The target was an HTH gntR-type domain-containing protein.

Target sequence: MLIPITKNSPLPAYQQIFNNIEKRILTGELQPEDPLPSIRQLAQDNLVSIITIRRAYSELERKDLIYSRPGLGSFVAQFDANKRQELQIELLRPLLVETVHKARELNIKPAKLVDLLQKIIQEFYAKGGEK

Starting antibody Fv, numbered sequentially along each chain: VH: EVQLQESGPSLVKPSQTLSLTCSVTGDSIFRKSWSWIRKFPGNKLEYMGYIISSGVTHYHPSLKSRISITRDTSKNQHYLQLSSVTTEDTATYYCANSRLYYWGEGTLVTVSA VL: DIVLTQSPATLSVTPGDSVSLSCRASQSVFNQLHWYQQKSHESPRLLIKYIFFLESGIPSRFSGSGSGTDFTLSINSVETEDFGMYFCQQDLDPIFTFGGGTKLEIK

Structure prediction before any mutation:
Amino acid sequence: MLIPITKNSPLPAYQQIFNNIEKRILTGELQPEDPLPSIRQLAQDNLVSIITIRRAYSELERKDLIYSRPGLGSFVAQFDANKRQELQIELLRPLLVETVHKARELNIKPAKLVDLLQKIIQEFYAKGGEK
Amino acid sequence: EVQLQESGPSLVKPSQTLSLTCSVTGDSIFRKSWSWIRKFPGNKLEYMGYIISSGVTHYHPSLKSRISITRDTSKNQHYLQLSSVTTEDTATYYCANSRLYYWGEGTLVTVSA
Amino acid sequence: DIVLTQSPATLSVTPGDSVSLSCRASQSVFNQLHWYQQKSHESPRLLIKYIFFLESGIPSRFSGSGSGTDFTLSINSVETEDFGMYFCQQDLDPIFTFGGGTKLEIK
């Protein structure tokens, strides 16, 4: 499993790894009960320390996104449909809030921002471009 | 709805071990992570530690020699033990999920002779 | 340990006032800064996570701002139900730390 990690990111490496795996879980790329790579294997594949991967896995576990079996490794947690949807929407909220903050800095009125979003939605959803 | 409830003694003598139980309802503790927090007189909050799904524990460095967090999945309960208590351990003790989104009601523990 | 310093320690206001509560971190916590409310005889309640994001069920009069080391919780038009303690909390370190709190009280 290869995870893009940017050295000049405002986020520490473990947080970037966490965010990537969380996204894969919530988009369904990683299914409930799927095994995650071992900490050693993921560290080797991505040229990061074992400590960095252990931290990311620990944070995923603290969010109940994964769980561990002693001697067997880590696995994707089970969610009901309502909980999964709630987490999926929460994944989008930071991006939308950041967009709103930038729009306010540029003095873009709320109605114009909504119109822009509707145009973007039409461009990607109406053309069947959503994946 | 997930609910947490602390239980245990309200008064403990110095040098004894403080033992508290967190009972969880509305969800299973199996494969999940859980925390203990305390609030001192004067409104200072201290994160004491947590236990993850494998049973591995992580503790505040100042408490590491005196704290034990354990669980019993068959009873759906977590436990806090704090040994060699002093009057400085007088606090309201809370259990919570690992991310602190759900908190118990809290239980006041007074350490006094 | 990452130290969070909250100011003021006490803020006395009349309902309808707008207020801002400050939290300063001893080092950058990136976006890993959260706000809690604790009313008398209640447990802490999560208000805002990751600087900006209101938890479900929290009134829109609450908002968060800041970055890195300097963070603000704002309450537009304080209501009588808003009086109590407010804490910031960081989770960049696996052993979380809290600020010392700001008491919001009626003038």

All complexes described here were modelled, so every outcome is a prediction rather than a measurement.

Step 1, heavy-chain Y50->R / light-chain K49->R, scored far below the starting design, which remained the baseline. Heavy-chain Y50 had rested against target R62, and light-chain K49 had formed a salt bridge with target E90. The variant could not be placed reliably. Arginine preserves the lysine's charge, but in place of the tyrosine it may have repelled R62, although neither mutation was tested alone.

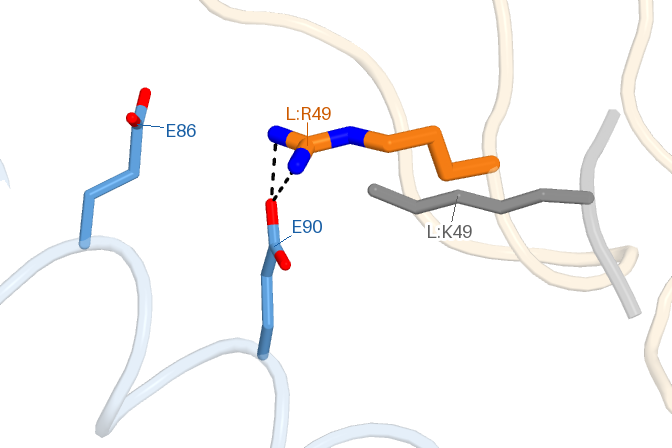
Light-chain K49->R beside target E86 and E90, with the old side chain gray, the new one orange and target residues blue. The close-ups each come from a single predicted structure, whose polar contacts are dashed; the text goes by what most predictions agree on, which may be fewer bonds.

Step 2, heavy-chain R31->H / light-chain Q32->E / light-chain F96->L, scored about level with the baseline and was not kept. The histidine lay against target Y67 and R69 but lacked the arginine's salt bridge to E33 and hydrogen bond to Y67. The leucine only grazed target R62, which the phenylalanine had covered. New salt bridges may have compensated: light-chain residue 32 traded a hydrogen bond to target Q15 for pairing with K63, and light-chain D91 paired with R62.

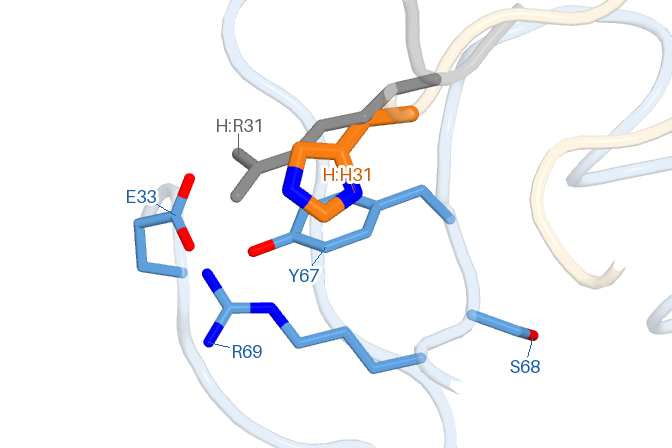
Heavy-chain R31->H with target E33, Y67 and R69.

In step 3, heavy-chain R31->M made the antibody less likely to bind, by the model, and was dropped. No dependable pose emerged. Methionine is long but uncharged, so the arginine's bonds to target E33 and Y67 were probably worth more than any relief from the like charge of nearby target R69.

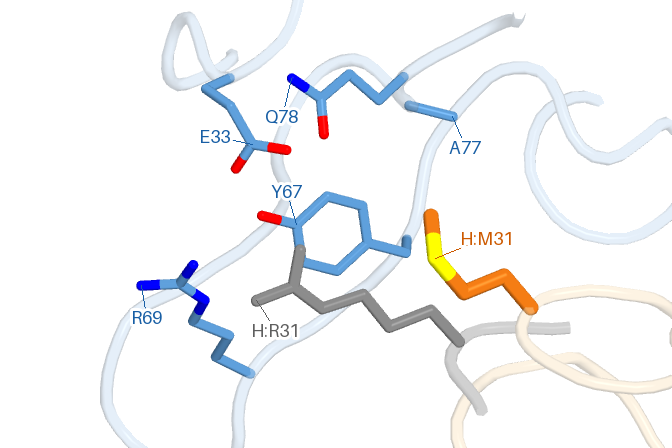
Heavy-chain R31->M near target E33, Y67 and R69.

Step 4, heavy-chain R31->I / heavy-chain S54->N / light-chain Y50->Q, scored below the baseline and was discarded. It removed the same arginine, along with a serine touching target S68 and a tyrosine hydrogen-bonded to target K63. Losing those polar partners may have hurt, but the new pose was too uncertain to show what replaced them.

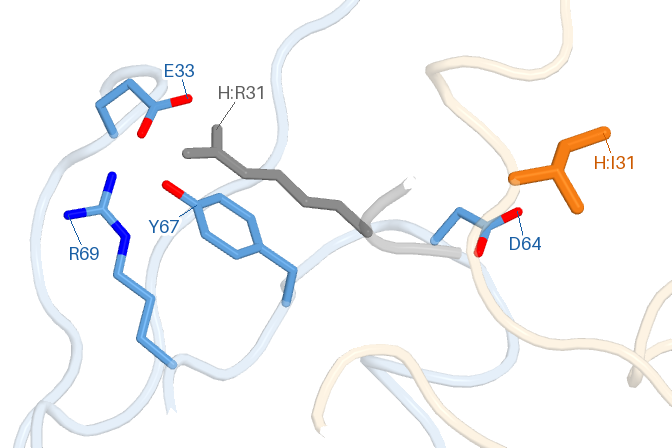
Heavy-chain R31->I, laid onto the earlier design's pose, with target E33, D64, Y67 and R69.

With heavy-chain S54->F / heavy-chain R99->I, step 5 scored below the baseline and was set aside. The serine had contacted target S68 and the arginine target K63. Hydrophobic replacements may have suited these polar surroundings poorly, though the model gave no trustworthy arrangement to inspect.

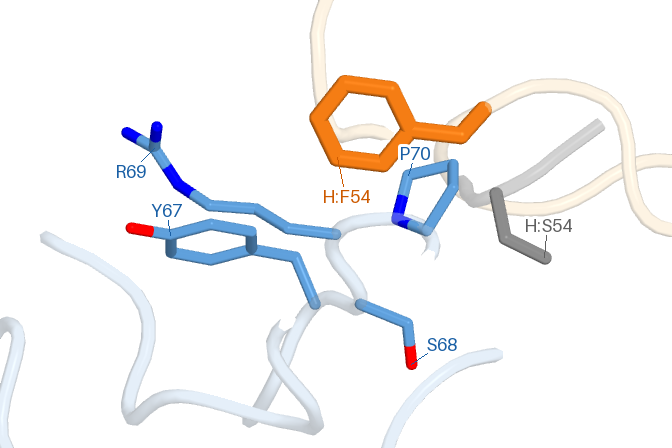
Heavy-chain S54->F beside target Y67, S68, R69 and P70.

Step 6, light-chain F52->Y / light-chain F53->G, scored above the starting design and became the baseline. F53 had lain across target R93, P94 and V97, whereas the glycine only brushed R93. Meanwhile light-chain residue 52, previously without a steady partner, met V97 as tyrosine. Removing one ring may have let the loop present its neighbor more comfortably.

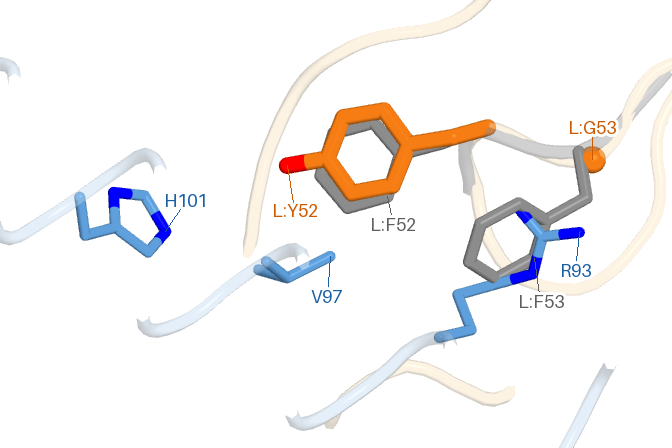
Light-chain F52->Y / F53->G with target R93, V97 and H101, the old binder laid onto the new pose.

Step 7, heavy-chain Y50->F / light-chain D91->H / light-chain P94->S, was far less likely to bind, by the model, and was rejected. In the baseline, the tyrosine touched target R62, the aspartate paired with target K63, and the proline met target R55 while its backbone bonded to R62. The variant had no reliable pose. Removing an acid from this basic patch and loosening the proline's loop were both plausible costs.

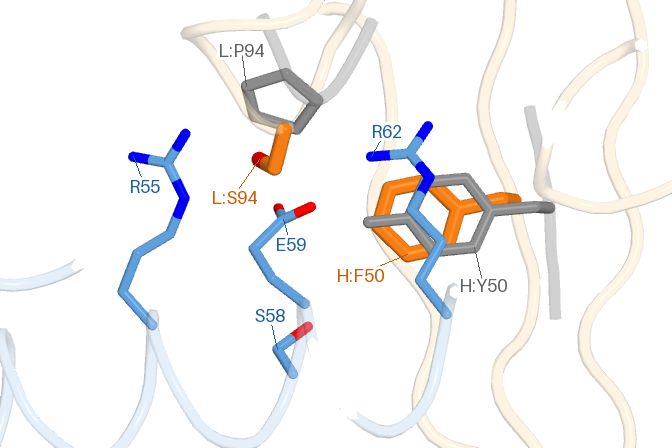
Light-chain P94->S and heavy-chain Y50->F around target R55, S58, E59 and R62.

In step 8, heavy-chain G55->L scored below the baseline, so the glycine stayed. Neither residue contacted the target steadily. Nearby, heavy-chain I52 gained contact with target S58, while heavy-chain S53 lost its close fit against target E61. The effect was probably indirect, since glycine permits loop conformations that leucine disfavors.

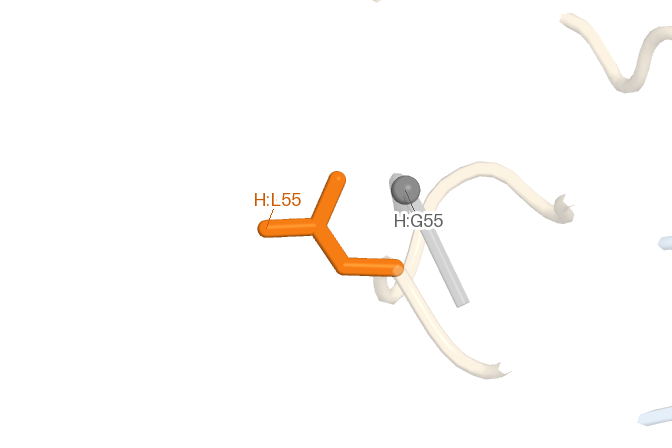
Heavy-chain G55->L, with no target residue close enough to be drawn.

Step 9, heavy-chain S98->G / light-chain G53->T / light-chain E55->H, scored above the baseline and replaced it. The serine had bonded to the backbone of target R62, and the glycine bonded to that residue through its own backbone. The threonine restored fuller contact with target R93. The histidine scarcely reached target E86 and E90, but it removed a negative charge beside E86, plausibly easing repulsion. Elsewhere, light-chain Y50 regained its hydrogen bond to target K63 as light-chain D91 lost its salt bridge there. No single mutation could be credited.

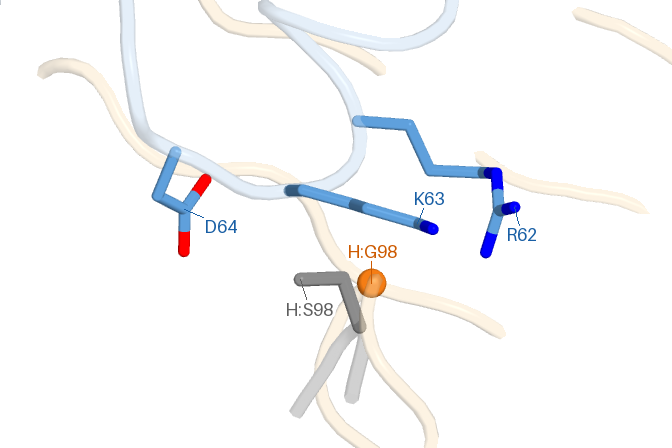
Heavy-chain S98->G with target R62, K63 and D64.

Step 10, heavy-chain S33->W / light-chain K49->N / light-chain H55->K, scored far below the new baseline and was dropped. The small serine had fitted against target R62 while bonding to E61 and D64, a site that tryptophan probably overfilled. Asparagine also removed the charge paired with target E90, whereas the replaced histidine had made only glancing contact. Without a credible pose, these explanations remained tentative.

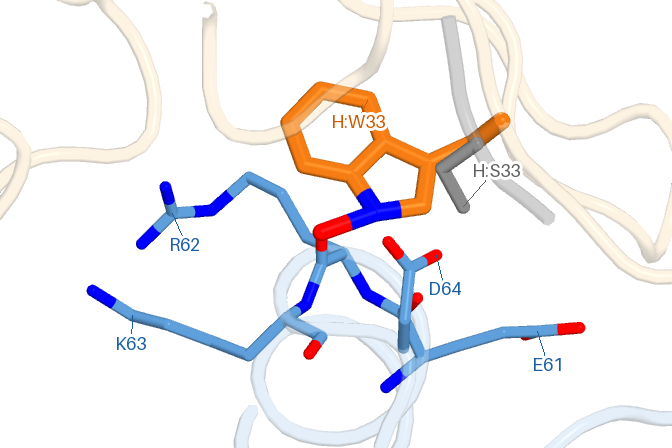
Heavy-chain S33->W among target E61, R62, K63 and D64.

After step 11, heavy-chain S53->T / light-chain L92->I, binding was about as likely as before, by the model, and the baseline stood. Threonine retained a hydroxyl and the serine's hydrogen bonds to target E61 and the backbone of S68. Isoleucine lost the leucine's backbone bond to target R55 and most of its contact with Y14. Gains elsewhere, including a salt bridge from light-chain K49 to target E86, may have offset this.

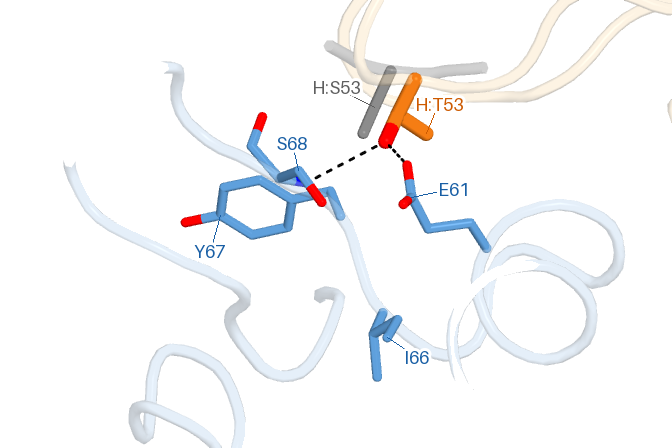
Heavy-chain S53->T with target E61, Y67 and S68.

Step 12, heavy-chain S33->Y / light-chain F30->L, scored far below the baseline and was not adopted. The model could not settle on a pose. Another large ring at heavy-chain position 33 again suggested crowding near target E61 and R62, but the variant had also lost the phenylalanine that lay on target P10 and P12.

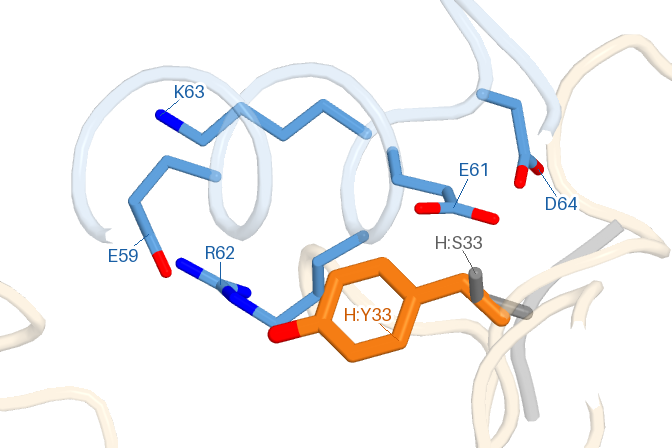
Heavy-chain S33->Y, laid onto the earlier design's pose, with target E61, R62, K63 and D64.

In step 13, light-chain Y50->F made binding far less likely, by the model, and the tyrosine was retained. Deleting just the hydroxyl removed the hydrogen bond to target K63 and left the ring without a steady partner. Bonds from heavy-chain G98 and R99 and light-chain Q32 also disappeared, although others formed to target R62. The hydroxyl therefore seemed to help position the wider interface.

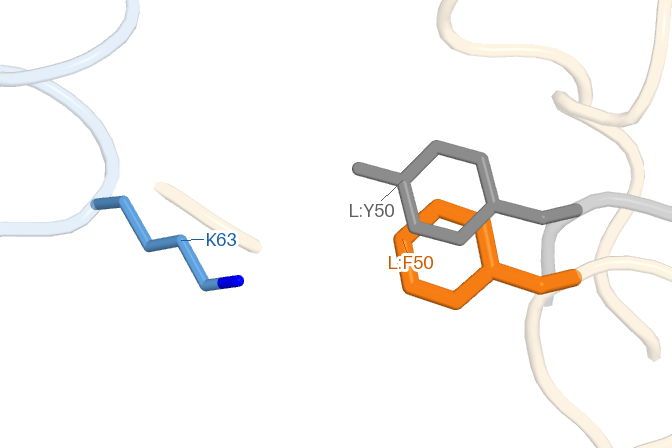
Light-chain Y50->F beside target K63.

Step 14, light-chain L92->F, scored above the baseline and was carried forward. Leucine had touched target Y14 and bonded through its backbone to target R55. Phenylalanine kept these interactions, reached target P12 and added a backbone bond to Y14. Its broad ring probably spanned the proline and tyrosine better than leucine or the isoleucine of step 11.

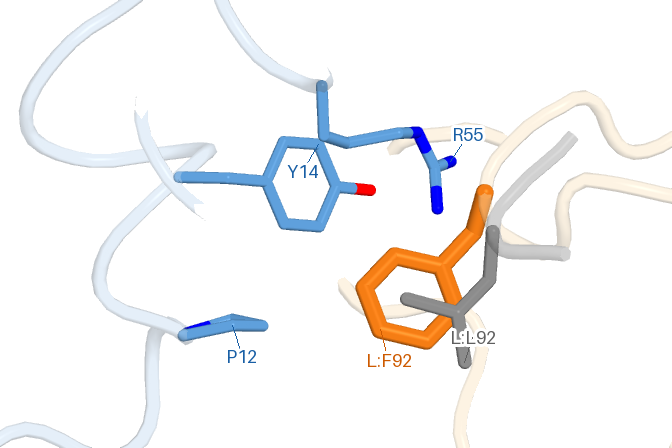
Light-chain L92->F with target P12, Y14 and R55.

Step 15, heavy-chain I52->L / heavy-chain Y101->E, was more likely to bind, by the model, and became the baseline. Leucine contacted target E61 and R62 as isoleucine had, while neighboring heavy-chain S54 gained a hydrogen bond to E61. The tyrosine had only skimmed target E90, whereas glutamate formed a salt bridge with target K83, despite lying near the acidic E86. The charge pair, a better-seated loop, or both could have been responsible.

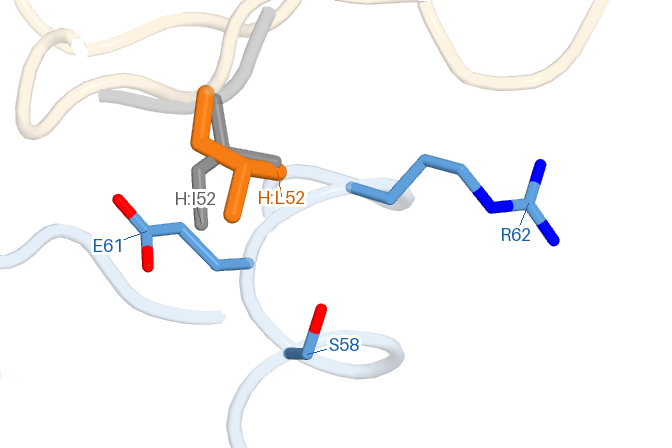
Heavy-chain I52->L near target S58, E61 and R62.

Step 16, light-chain F30->H / light-chain P94->S, scored roughly even with the baseline and was not kept. Histidine preserved the phenylalanine's contacts with target P10 and L11, lost P12 and added a hydrogen bond to the backbone of P10. Serine made less contact with target R55 than proline had. The new bond may have balanced the reduced packing.

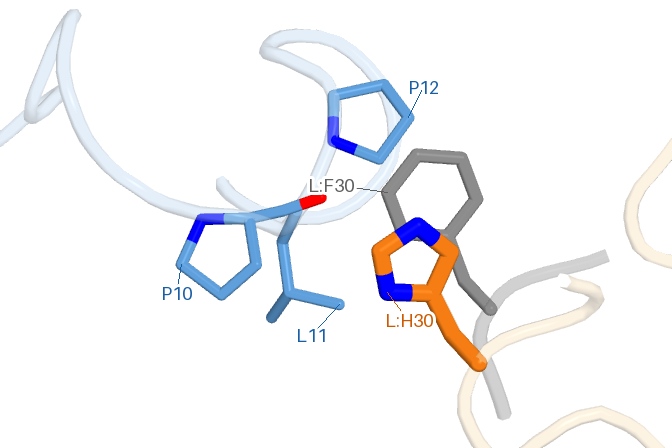
Light-chain F30->H against target P10, L11 and P12.

The best design overall came from step 15 and scored far above the start, with a confidently predicted interface. It carried heavy-chain I52->L / S98->G / Y101->E and light-chain F52->Y / F53->T / E55->H / L92->F.

Final sequence: VH: EVQLQESGPSLVKPSQTLSLTCSVTGDSIFRKSWSWIRKFPGNKLEYMGYILSSGVTHYHPSLKSRISITRDTSKNQHYLQLSSVTTEDTATYYCANGRLEYWGEGTLVTVSA VL: DIVLTQSPATLSVTPGDSVSLSCRASQSVFNQLHWYQQKSHESPRLLIKYIYTLHSGIPSRFSGSGSGTDFTLSINSVETEDFGMYFCQQDFDPIFTFGGGTKLEIK

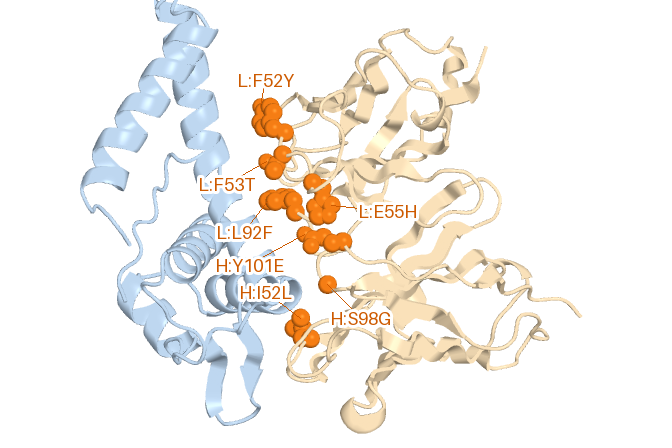
The whole final complex, with the target pale blue, the binder pale orange and side chains that differ from the start as orange spheres.

The predictions favored a binder that surrounded target E61, R62, K63 and D64 with closely fitted hydrogen bonds. On the heavy chain, this meant small hydroxyl-bearing residues at 33, 53 and 54, with Y50, L52 and G98 next to target R62, and arginine at 31 to reach target E33 and Y67. On the light chain, the clearest preferences, each isolated by a single mutation, were tyrosine at 50 for target K63 and phenylalanine at 92 for target P12 and Y14. A ring at light-chain position 30 covered target P10 and L11.

The favored design also matched charges, placing light-chain K49 against target E86 and E90, light-chain D91 against target R62 and K63, and heavy-chain E101 against target K83, although these positions were changed only in combination. The predictions argued against removing the light-chain Y50 hydroxyl, making heavy-chain position 31 hydrophobic or replacing heavy-chain G55 with leucine. Less directly, they disfavored large rings at heavy-chain position 33 and added positive charge beside target R62.